Designing a minibinder against a bifunctional folate enzyme

Target sequence: MSCTPGGILRLLDEYQVDLAGKHAVVVGRSAILGRPVGLLLLARDATVTYCHSRTVDLPAITRKADVLVAAVGRPRFLTGADIKPGAVVIDAGYNPGNVGDVDFASARERASLITPVPGGVGPMTIAVLLAQTVDAATRQLAVR

Starting binder sequence: MKKKKLIKKVKKIFKIIMALAEKEAGEDIDFEELKSIEEFEEFIKKYSNYSPKEMDFFAFLKFVLEARIRFDKIVEKYL

Structure prediction before any mutation:
């Protein structure tokens, strides 16, 4: 099961999250997930900080995030203690046992918006693909 | 011929999405009975815990149904 950076941005759009001027922290820097997500957030005028396994004092950085993206592949790695009250939390992880990178129970108490695992970012990839296919088909069938 | 092939491809993708929805719900879902967004919203209250701060898959199924409704209207116009 995988998710795409585009699916994450689609979730944020659907929930009307205003990214301009916000601090976005992306925990994880893989070429297929963390880095592309951060670039898309930057394109929406967010200030973006990337974090990874060599980051010094990670909680000091994550506690300042208005938008926090977990993309490390470690079950329940981030908890409510790592989260600014009122933050938007995107759990882009998927680990054995259908567990995300965020401890949902504790993070939910802090977040203003949060994605669950399962049932969050993962299925959105397919929804984005369908929307793109319908748009393309609509243009072709509408006869330009 | 080209348009019919495109329509079949899109319908196949919708079937995959519906199967995913049933898997995520943990039960069979009769999407044939859901003809409007209003009917769908009543249906997903059963599966989404009615928590506005949880950005979950069932809230996004509304988007999938909207796409299907738009597509079906276009297909009716051409067939």
């Amino acid at each position: 099961m995988s998710c795409t950076p585009g699916g994450i941005l689609r979730l944020l759009d659907e929930y009307q999250v205003d990214l301009a001027g916000k601090h976005a922290v992306v925990v994880g820097r893989s070429a297929i997930l963390g880095r592309p997500v951060g670039l898309l957030l930057l394109a929406r005028d967010a200030t973006v900080t990337y974090c990874h396994s060599r980051t010094v004092d990670l909680p000091a950085i994550t506690r300042k995030a208005d938008v926090l993206v977990a993309a490390v592949g470690r079950p329940r790695f981030l908890t409510g203690a790592d989260i600014k009250p009122g933050a938007v939390v995107i759990d882009a992880g998927y680990n054995p046992g259908n567990v995300g990178d965020v401890d949902f129970a504790s993070a939910r108490e802090r977040a203003s918006l949060i994605t669950p695992v399962p049932g969050g970012v993962g299925p959105m990839t397919i929804a984005v693909l369908l929307a793109q296919t319908v748009d393309a088909a609509t243009r072709q069938l509408a006869v330009r | 011929m080209k348009k019919k092939k495109l329509i079949k491809k899109v319908k196949k993708i919708f079937k995959i999405i519906m199967a995913l929805a049933e898997k995520e719900a943990g039960e069979d879902i009769d999407f044939e009975e859901l003809k409007s967004i209003e009917e769908f919203e009543e249906f997903i209250k059963k599966y989404s815990n009615y928590s506005p701060k949880e950005m979950d898959f069932f809230a996004f199924l509304k988007f999938v149904l909207e796409a299907r409704i738009r597509f079906d209207k276009i297909v009716e116009k051409y067939l």

The target is the bifunctional 5,10-methylene-tetrahydrofolate dehydrogenase/cyclohydrolase from Actinomycetes. Helices 1 and 3 of the 79-residue binder lie along a largely nonpolar helical surface that includes target I126, L130, V134 and L141. The binder loop before helix 3 makes backbone hydrogen bonds with target strand residue I114 and also meets target Y15, F104 and R108. All structures and binding effects described here are computed rather than measured.

Each variant is made from the best design so far and compared with it. Its replacements carry forward only if the prediction improves.

Under V10L, the predicted affinity of the binder moves sharply upward. The helix 1 valine only grazes target T133, V134 and A137, whereas leucine rests against target A137 and L141. Its extra reach probably fills a nonpolar gap. Further along the helix, binder I17 trades target I126 for L129 and T133, and binder M18 gains target L130. V10L is carried forward.

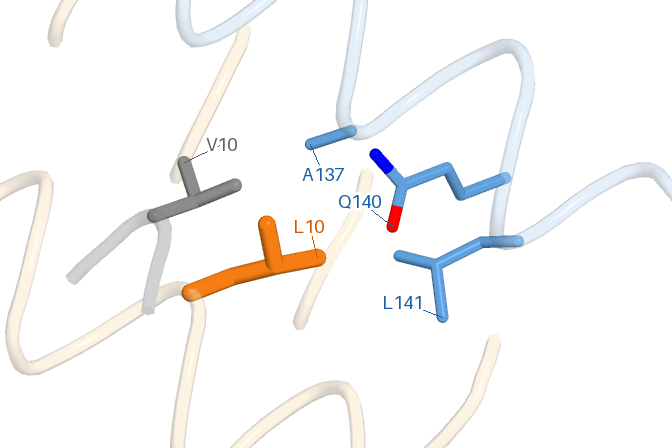
V10L beside target A137, Q140 and L141, with the old binder laid onto the new pose; the old side chain is gray, the new one orange and target residues blue. These views use one predicted model apiece and draw its polar contacts as dashes; only those that persist from model to model count as bonds in the text.

The helix 1 replacement M18Q is predicted to weaken binding greatly. Methionine lies against target L130, and glutamine puts a polar amide in place of its nonpolar end. That may suit the surroundings poorly, but the variant has no reliable bound structure in which to check. M18 stays.

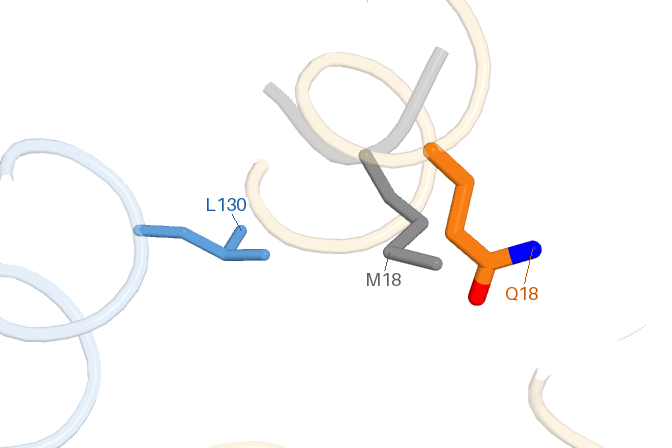
M18Q near target L130, with the variant laid onto the earlier design's pose.

The binder with L6I/A21I/P52F is expected to bind far less avidly than the best design so far. Beforehand, binder L6 contacts target Q140 and L141, binder A21 just reaches target I126, and loop residue P52 has no lasting target contact. The variant cannot be placed with confidence, so neither the reshaped helix 1 side chains nor the loss of a rigid proline can be singled out.

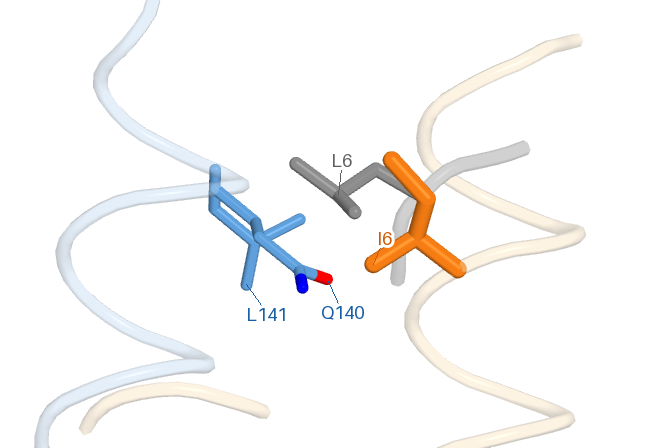
L6I beside target Q140 and L141.

Under F14R/V64E/R70H, computed affinity falls steeply. The original residues all cover the target helix: binder F14 on target L130 and V134, binder V64 on target A127 and L130, and binder R70 on target V134, with a salt bridge to target D135. No dependable pose emerges for the variant. Putting charges on a nonpolar patch while removing the bridging arginine is a plausible cause, though the three effects are not separated.

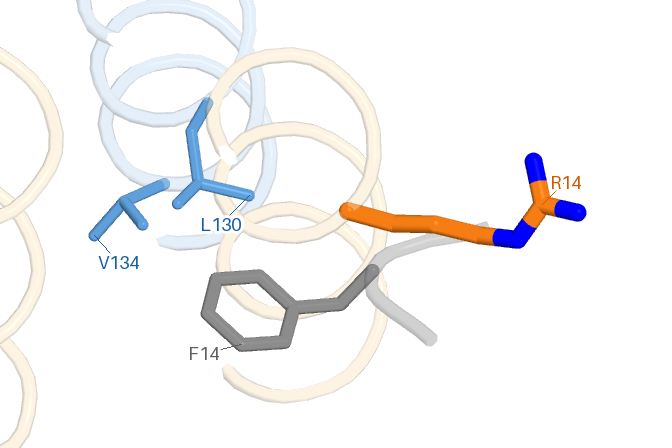
F14R near target L130 and V134, with the variant laid onto the earlier design's pose.

At the junction of the loop and helix 3, D56G/F58Y strengthens predicted binding. Binder D56 hydrogen-bonds to target Y15 and sits against target G120, while glycine only brushes this area. Binder F58 has no steady target contact, and tyrosine merely skims target Y15. The contacts do not explain the gain, although glycine might ease a tight turn or avoid partly burying a charge. Both replacements are carried forward.

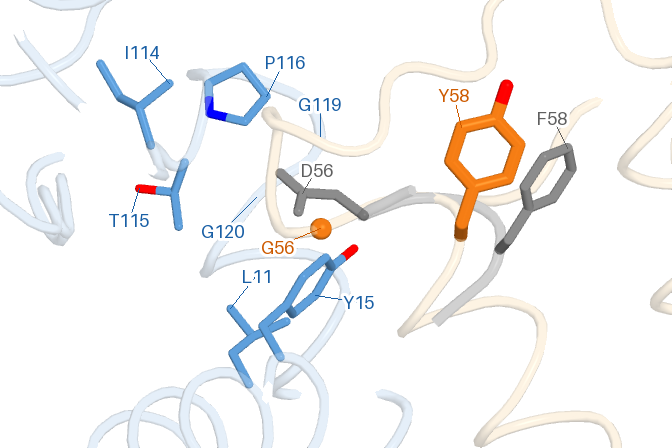
D56G/F58Y among target residues including L11, Y15, P116 and G120.

The binder with E54D/A67F should, by prediction, bind less avidly than the best design so far. In the loop, the shorter aspartate keeps the salt bridge to target R108 but loses target F104. In helix 3, phenylalanine meets target A131 and V134, where alanine met target L130, and binder F14 also comes off that leucine. Either the shortened acid or the bulky ring could be responsible.

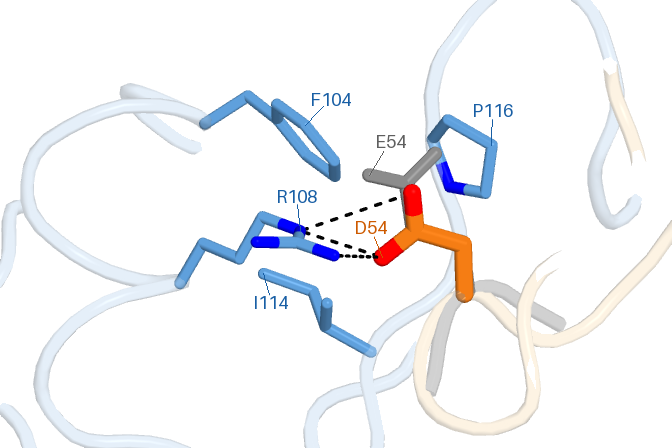
E54D beside target F104, R108, I114 and P116.

Under G56L, modelled affinity moves downward. Leucine makes fuller contact than glycine, settling against target L11, Y15, T115 and P116. However, binder S51 and K53 in the same loop lose their hydrogen bonds to target R108. A side chain here may shift the loop, which would fit with glycine also being part of the gain over aspartate.

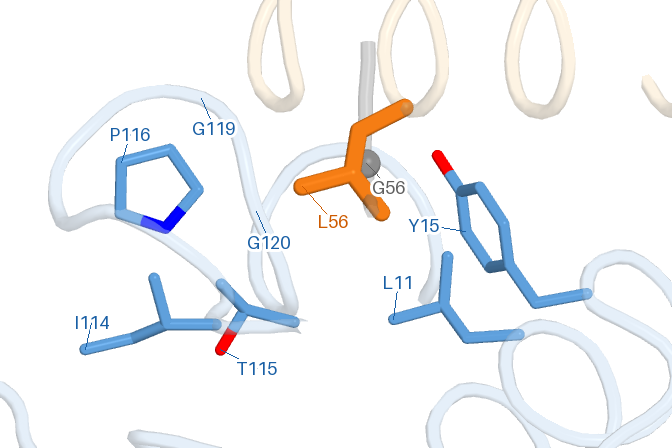
G56L among target residues including L11, Y15, T115 and P116.

The two-helix combination M18Q/A67E is predicted to weaken binding. Glutamine gives up what is by now only a light touch between binder M18 and target L130. Glutamate keeps alanine's contact with that leucine and adds target A131, while binder V64 leaves target A127. The earlier M18Q result makes glutamine a suspect, but this pair does not isolate it.

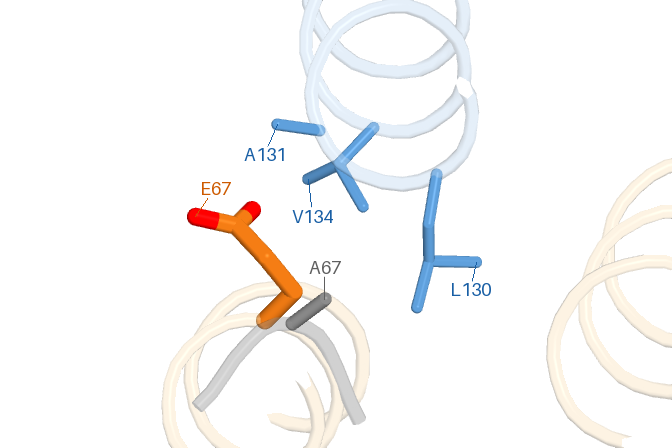
A67E beside target L130, A131 and V134.

The binder with F63Y/R70L is expected to bind about as avidly as the best design so far. In helix 3, tyrosine keeps target R10 and M124, drops target E14, and adds target A127, V128 and A131. Leucine stays on target V134 but cannot form arginine's salt bridge to target D135. Gains and losses may cancel, or both changes may matter little. Neither is kept.

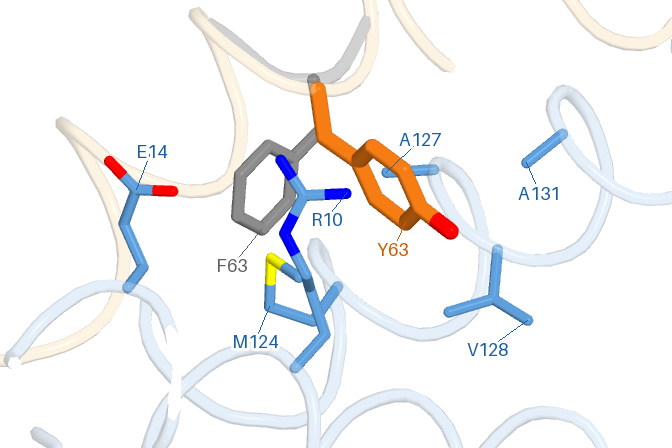
F63Y among target R10, E14, M124, A127, V128 and A131.

Under S51K/F63I/A67E, predicted affinity rises. The loop lysine loses serine's hydrogen bond to target R108 and finds no steady partner. In helix 3, isoleucine retains target R10, E14 and M124 and adds target A127, while glutamate spans target L130 and A131, presumably through its methylene groups. Binder K3 also gains a hydrogen bond to the backbone of target V143. Better seating of helix 3 is one reading, but no single replacement can take the credit. All three are carried forward.

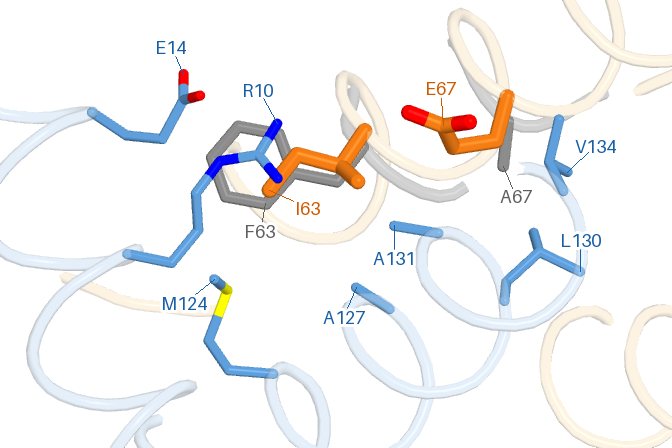
F63I/A67E among target residues including R10, E14, M124, A127, L130 and A131.

On this new background, M18Q in helix 1 weakens computed binding. Only a marginal contact with target L130 disappears at the position itself. Elsewhere, binder L10 leaves target L141, and binder I17 moves from target L129 and T133 to I126. Methionine may therefore help to position helix 1 more than it grips the target directly.

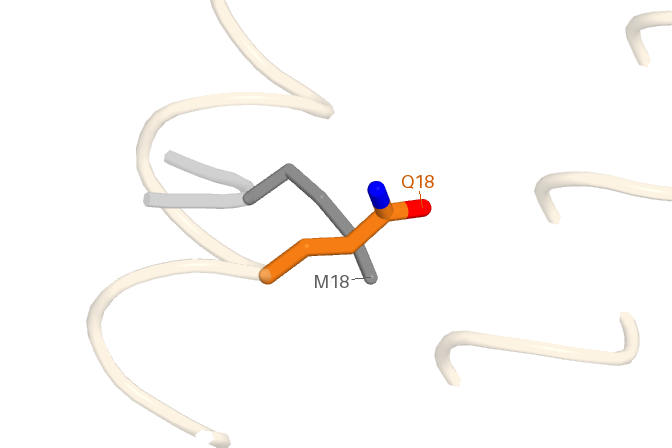
M18Q with the old binder laid onto the new pose and no target residue close enough to draw.

The binder with E24S/F57Y is modelled as binding less avidly than the best design so far. Binder E24 in helix 1 lies across target P123 and I126, whereas the short serine hardly reaches the latter. In helix 3, the backbone hydrogen bond from binder position 57 to target G119 is lost, and binder F60 trades target I126 for A127. Either replacement could loosen this end of the interface.

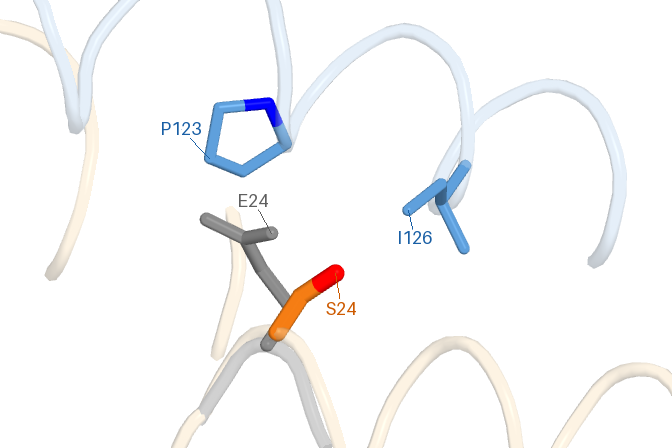
E24S beside target P123 and I126.

Under M18I, the computed affinity of the binder declines. Isoleucine loses the faint contact with target L130, binder L10 again leaves target L141, and binder I17 leaves target T133. Since both a polar and a nonpolar substitute fall short, methionine's particular combination of a nonpolar end and a flexible, unbranched chain seems to matter.

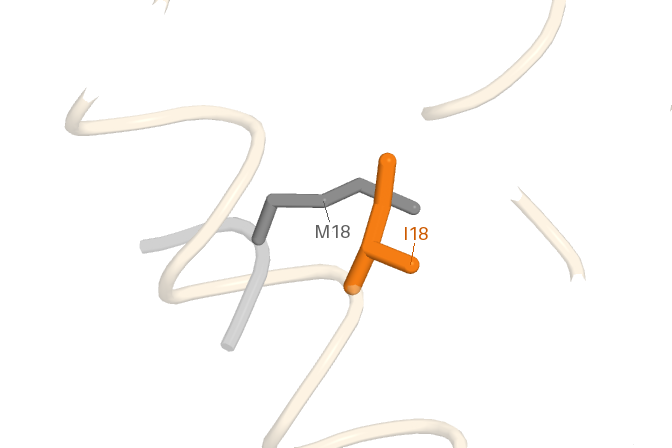
M18I with the old binder laid onto the new pose and no target residue near enough to show.

Spanning helix 1 and the loop, A21I/S48A/E54I is predicted to weaken binding. Binder I21 fits against target I126 and A127, and position 48 has no steady target contact either way. Binder I54 keeps target F104 and P116 but forfeits the salt bridge to target R108. That lost charge pair is one candidate cause. Another is a shift in helix 1, where binder K3, L10 and I17 all lose contacts.

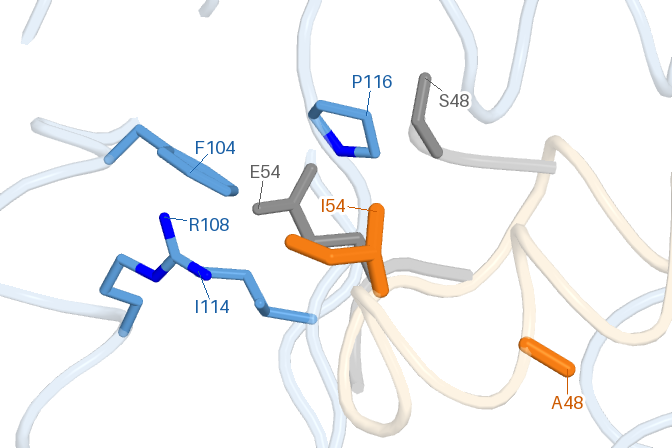
E54I and S48A, with target F104, R108, I114 and P116.

The binder with L6I/M18Q/F57Y is expected to hold the target less tightly than the best design so far. Binder I6 adds target A137 to Q140 and L141, and binder Y57 this time preserves the backbone hydrogen bond to target G119. Binder Q18 has no lasting contact, and binder L10 and I17 lose target L141 and L129 respectively. The pattern resembles M18Q alone, though the other replacements may contribute.

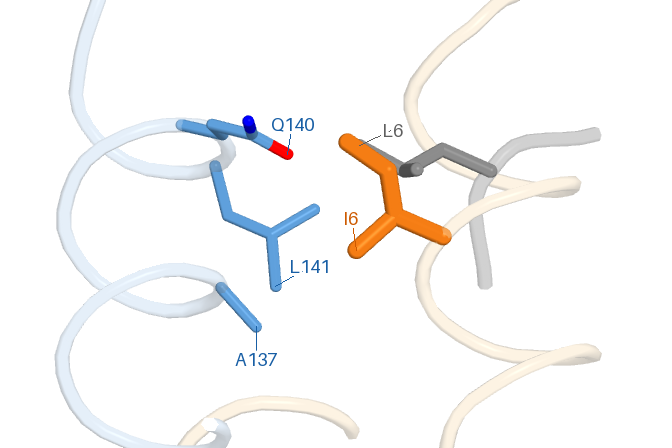
L6I beside target A137, Q140 and L141, with the old binder laid onto the new pose.

Under K5E/A21I/E24S, predicted affinity stays about level. All three lie in helix 1, where position 5 has no steady target contact with either charge. Binder S24 keeps target P123 but releases target I126, which binder I21 and L20 now cover. The larger residue at 21 may compensate for the smaller one at 24. None of the three is kept.

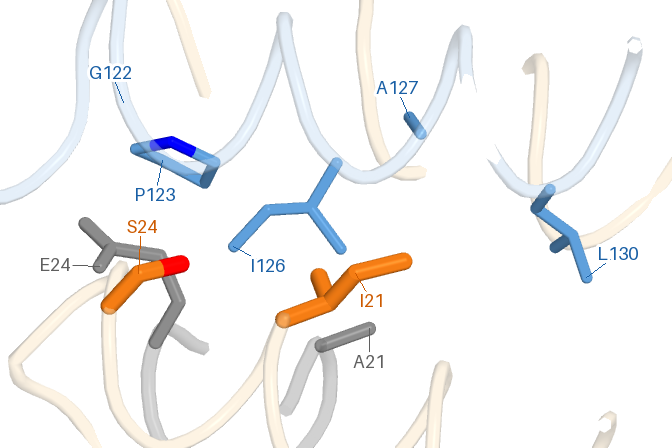
E24S and A21I near target P123, I126 and A127, with the old binder laid onto the new pose.

The helix 1 pair I7L/A21I weakens modelled binding. Position 7 stays on target L141, and binder I21 makes firmer contact with target I126 than alanine does. Meanwhile, binder K3 loses its hydrogen bond to target V143, binder L10 loses target L141, and binder M55 loses target L11. A local gain in packing appears to come at a cost elsewhere.

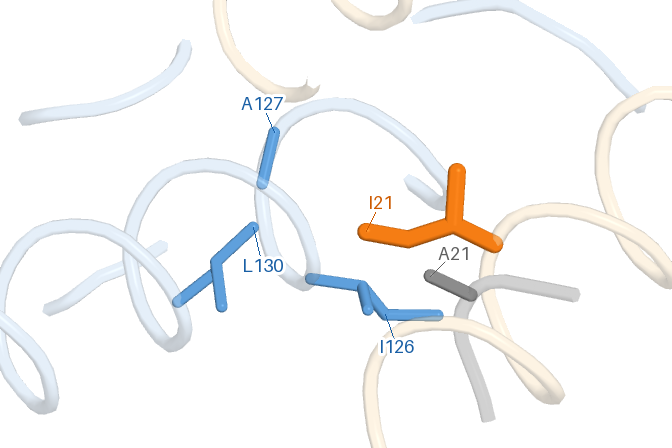
A21I beside target I126, A127 and L130.

The binder with I7L alone is predicted to bind about as avidly as the best design so far. Leucine touches target L141 more lightly, and the hydrogen bond from binder K3 to target V143 goes, with little apparent penalty. This points to A21I, alone or in combination, as the likelier source of the previous decline. I7 stays.

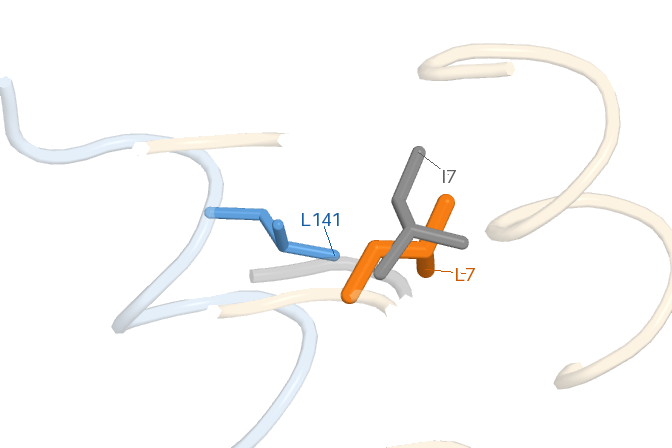
I7L beside target L141.

Under E24A/E54K, expected affinity moves downward. In helix 1, alanine loses target P123 and only skims target I126. In the loop, lysine still lies against target F104 and P116, but a positive charge replaces the acid that paired with target R108. Lost packing and the lost salt bridge are both plausible causes.

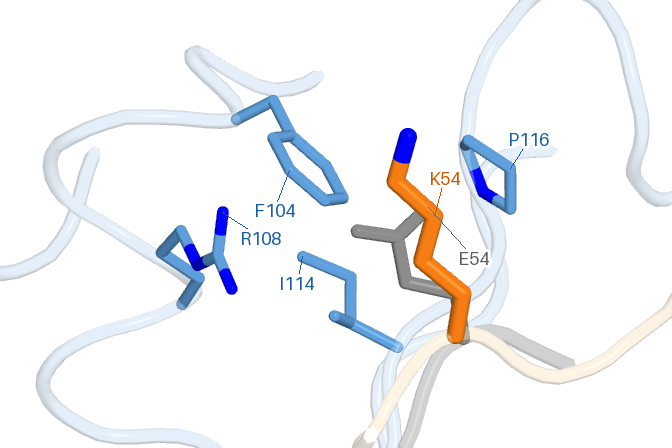
E54K beside target F104, R108, I114 and P116.

The best design overall carries V10L/S51K/D56G/F58Y/F63I/A67E. It is predicted to bind far more strongly than the starting binder, and its interface is modelled with confidence.

Final binder sequence: MKKKKLIKKLKKIFKIIMALAEKEAGEDIDFEELKSIEEFEEFIKKYSNYKPKEMGFYAFLKIVLEERIRFDKIVEKYL

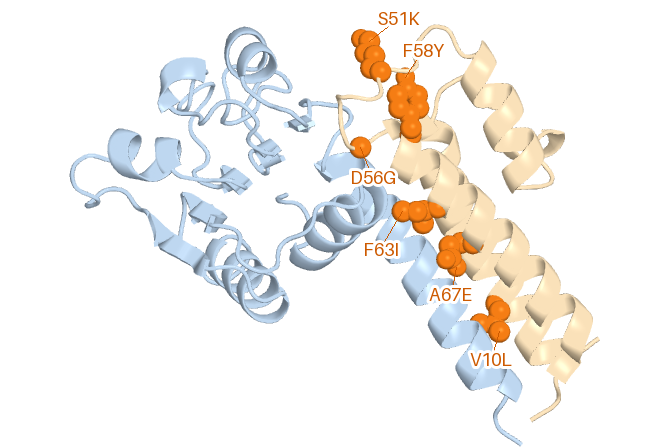
The whole final complex, with the target pale blue, the binder pale orange and the side chains that differ from the start as orange spheres.

The predictions favor a binder that covers the target helix from P123 to L141 with well-fitted, mostly nonpolar side chains. In helix 1, leucine at position 10, reaching target A137 and L141, is the one gain traced to a single replacement. Binder F14, I17 and V64 surround target L130, and binder F71, I74 and Y78 continue the cover toward target L141. Methionine is preferred at binder position 18 despite its scant contact. Binder E24 on target P123 and I126, I63 on target M124 and A127, and E67 on target L130 and A131 are supported only by combined changes.

In the binder loop, the favored design keeps the backbone pairing of K53 and M55 with target I114, has glycine at 56, and has glutamate at 54, long enough to touch target F104 while pairing with target R108. The predictions argue against glutamine or isoleucine at binder position 18 and leucine at 56. Less directly, they argue against charges at 14 and 64, a large ring at 67 and isoleucine at 21. Added local contact is a poor guide when it disturbs the seating of helix 1 or the loop.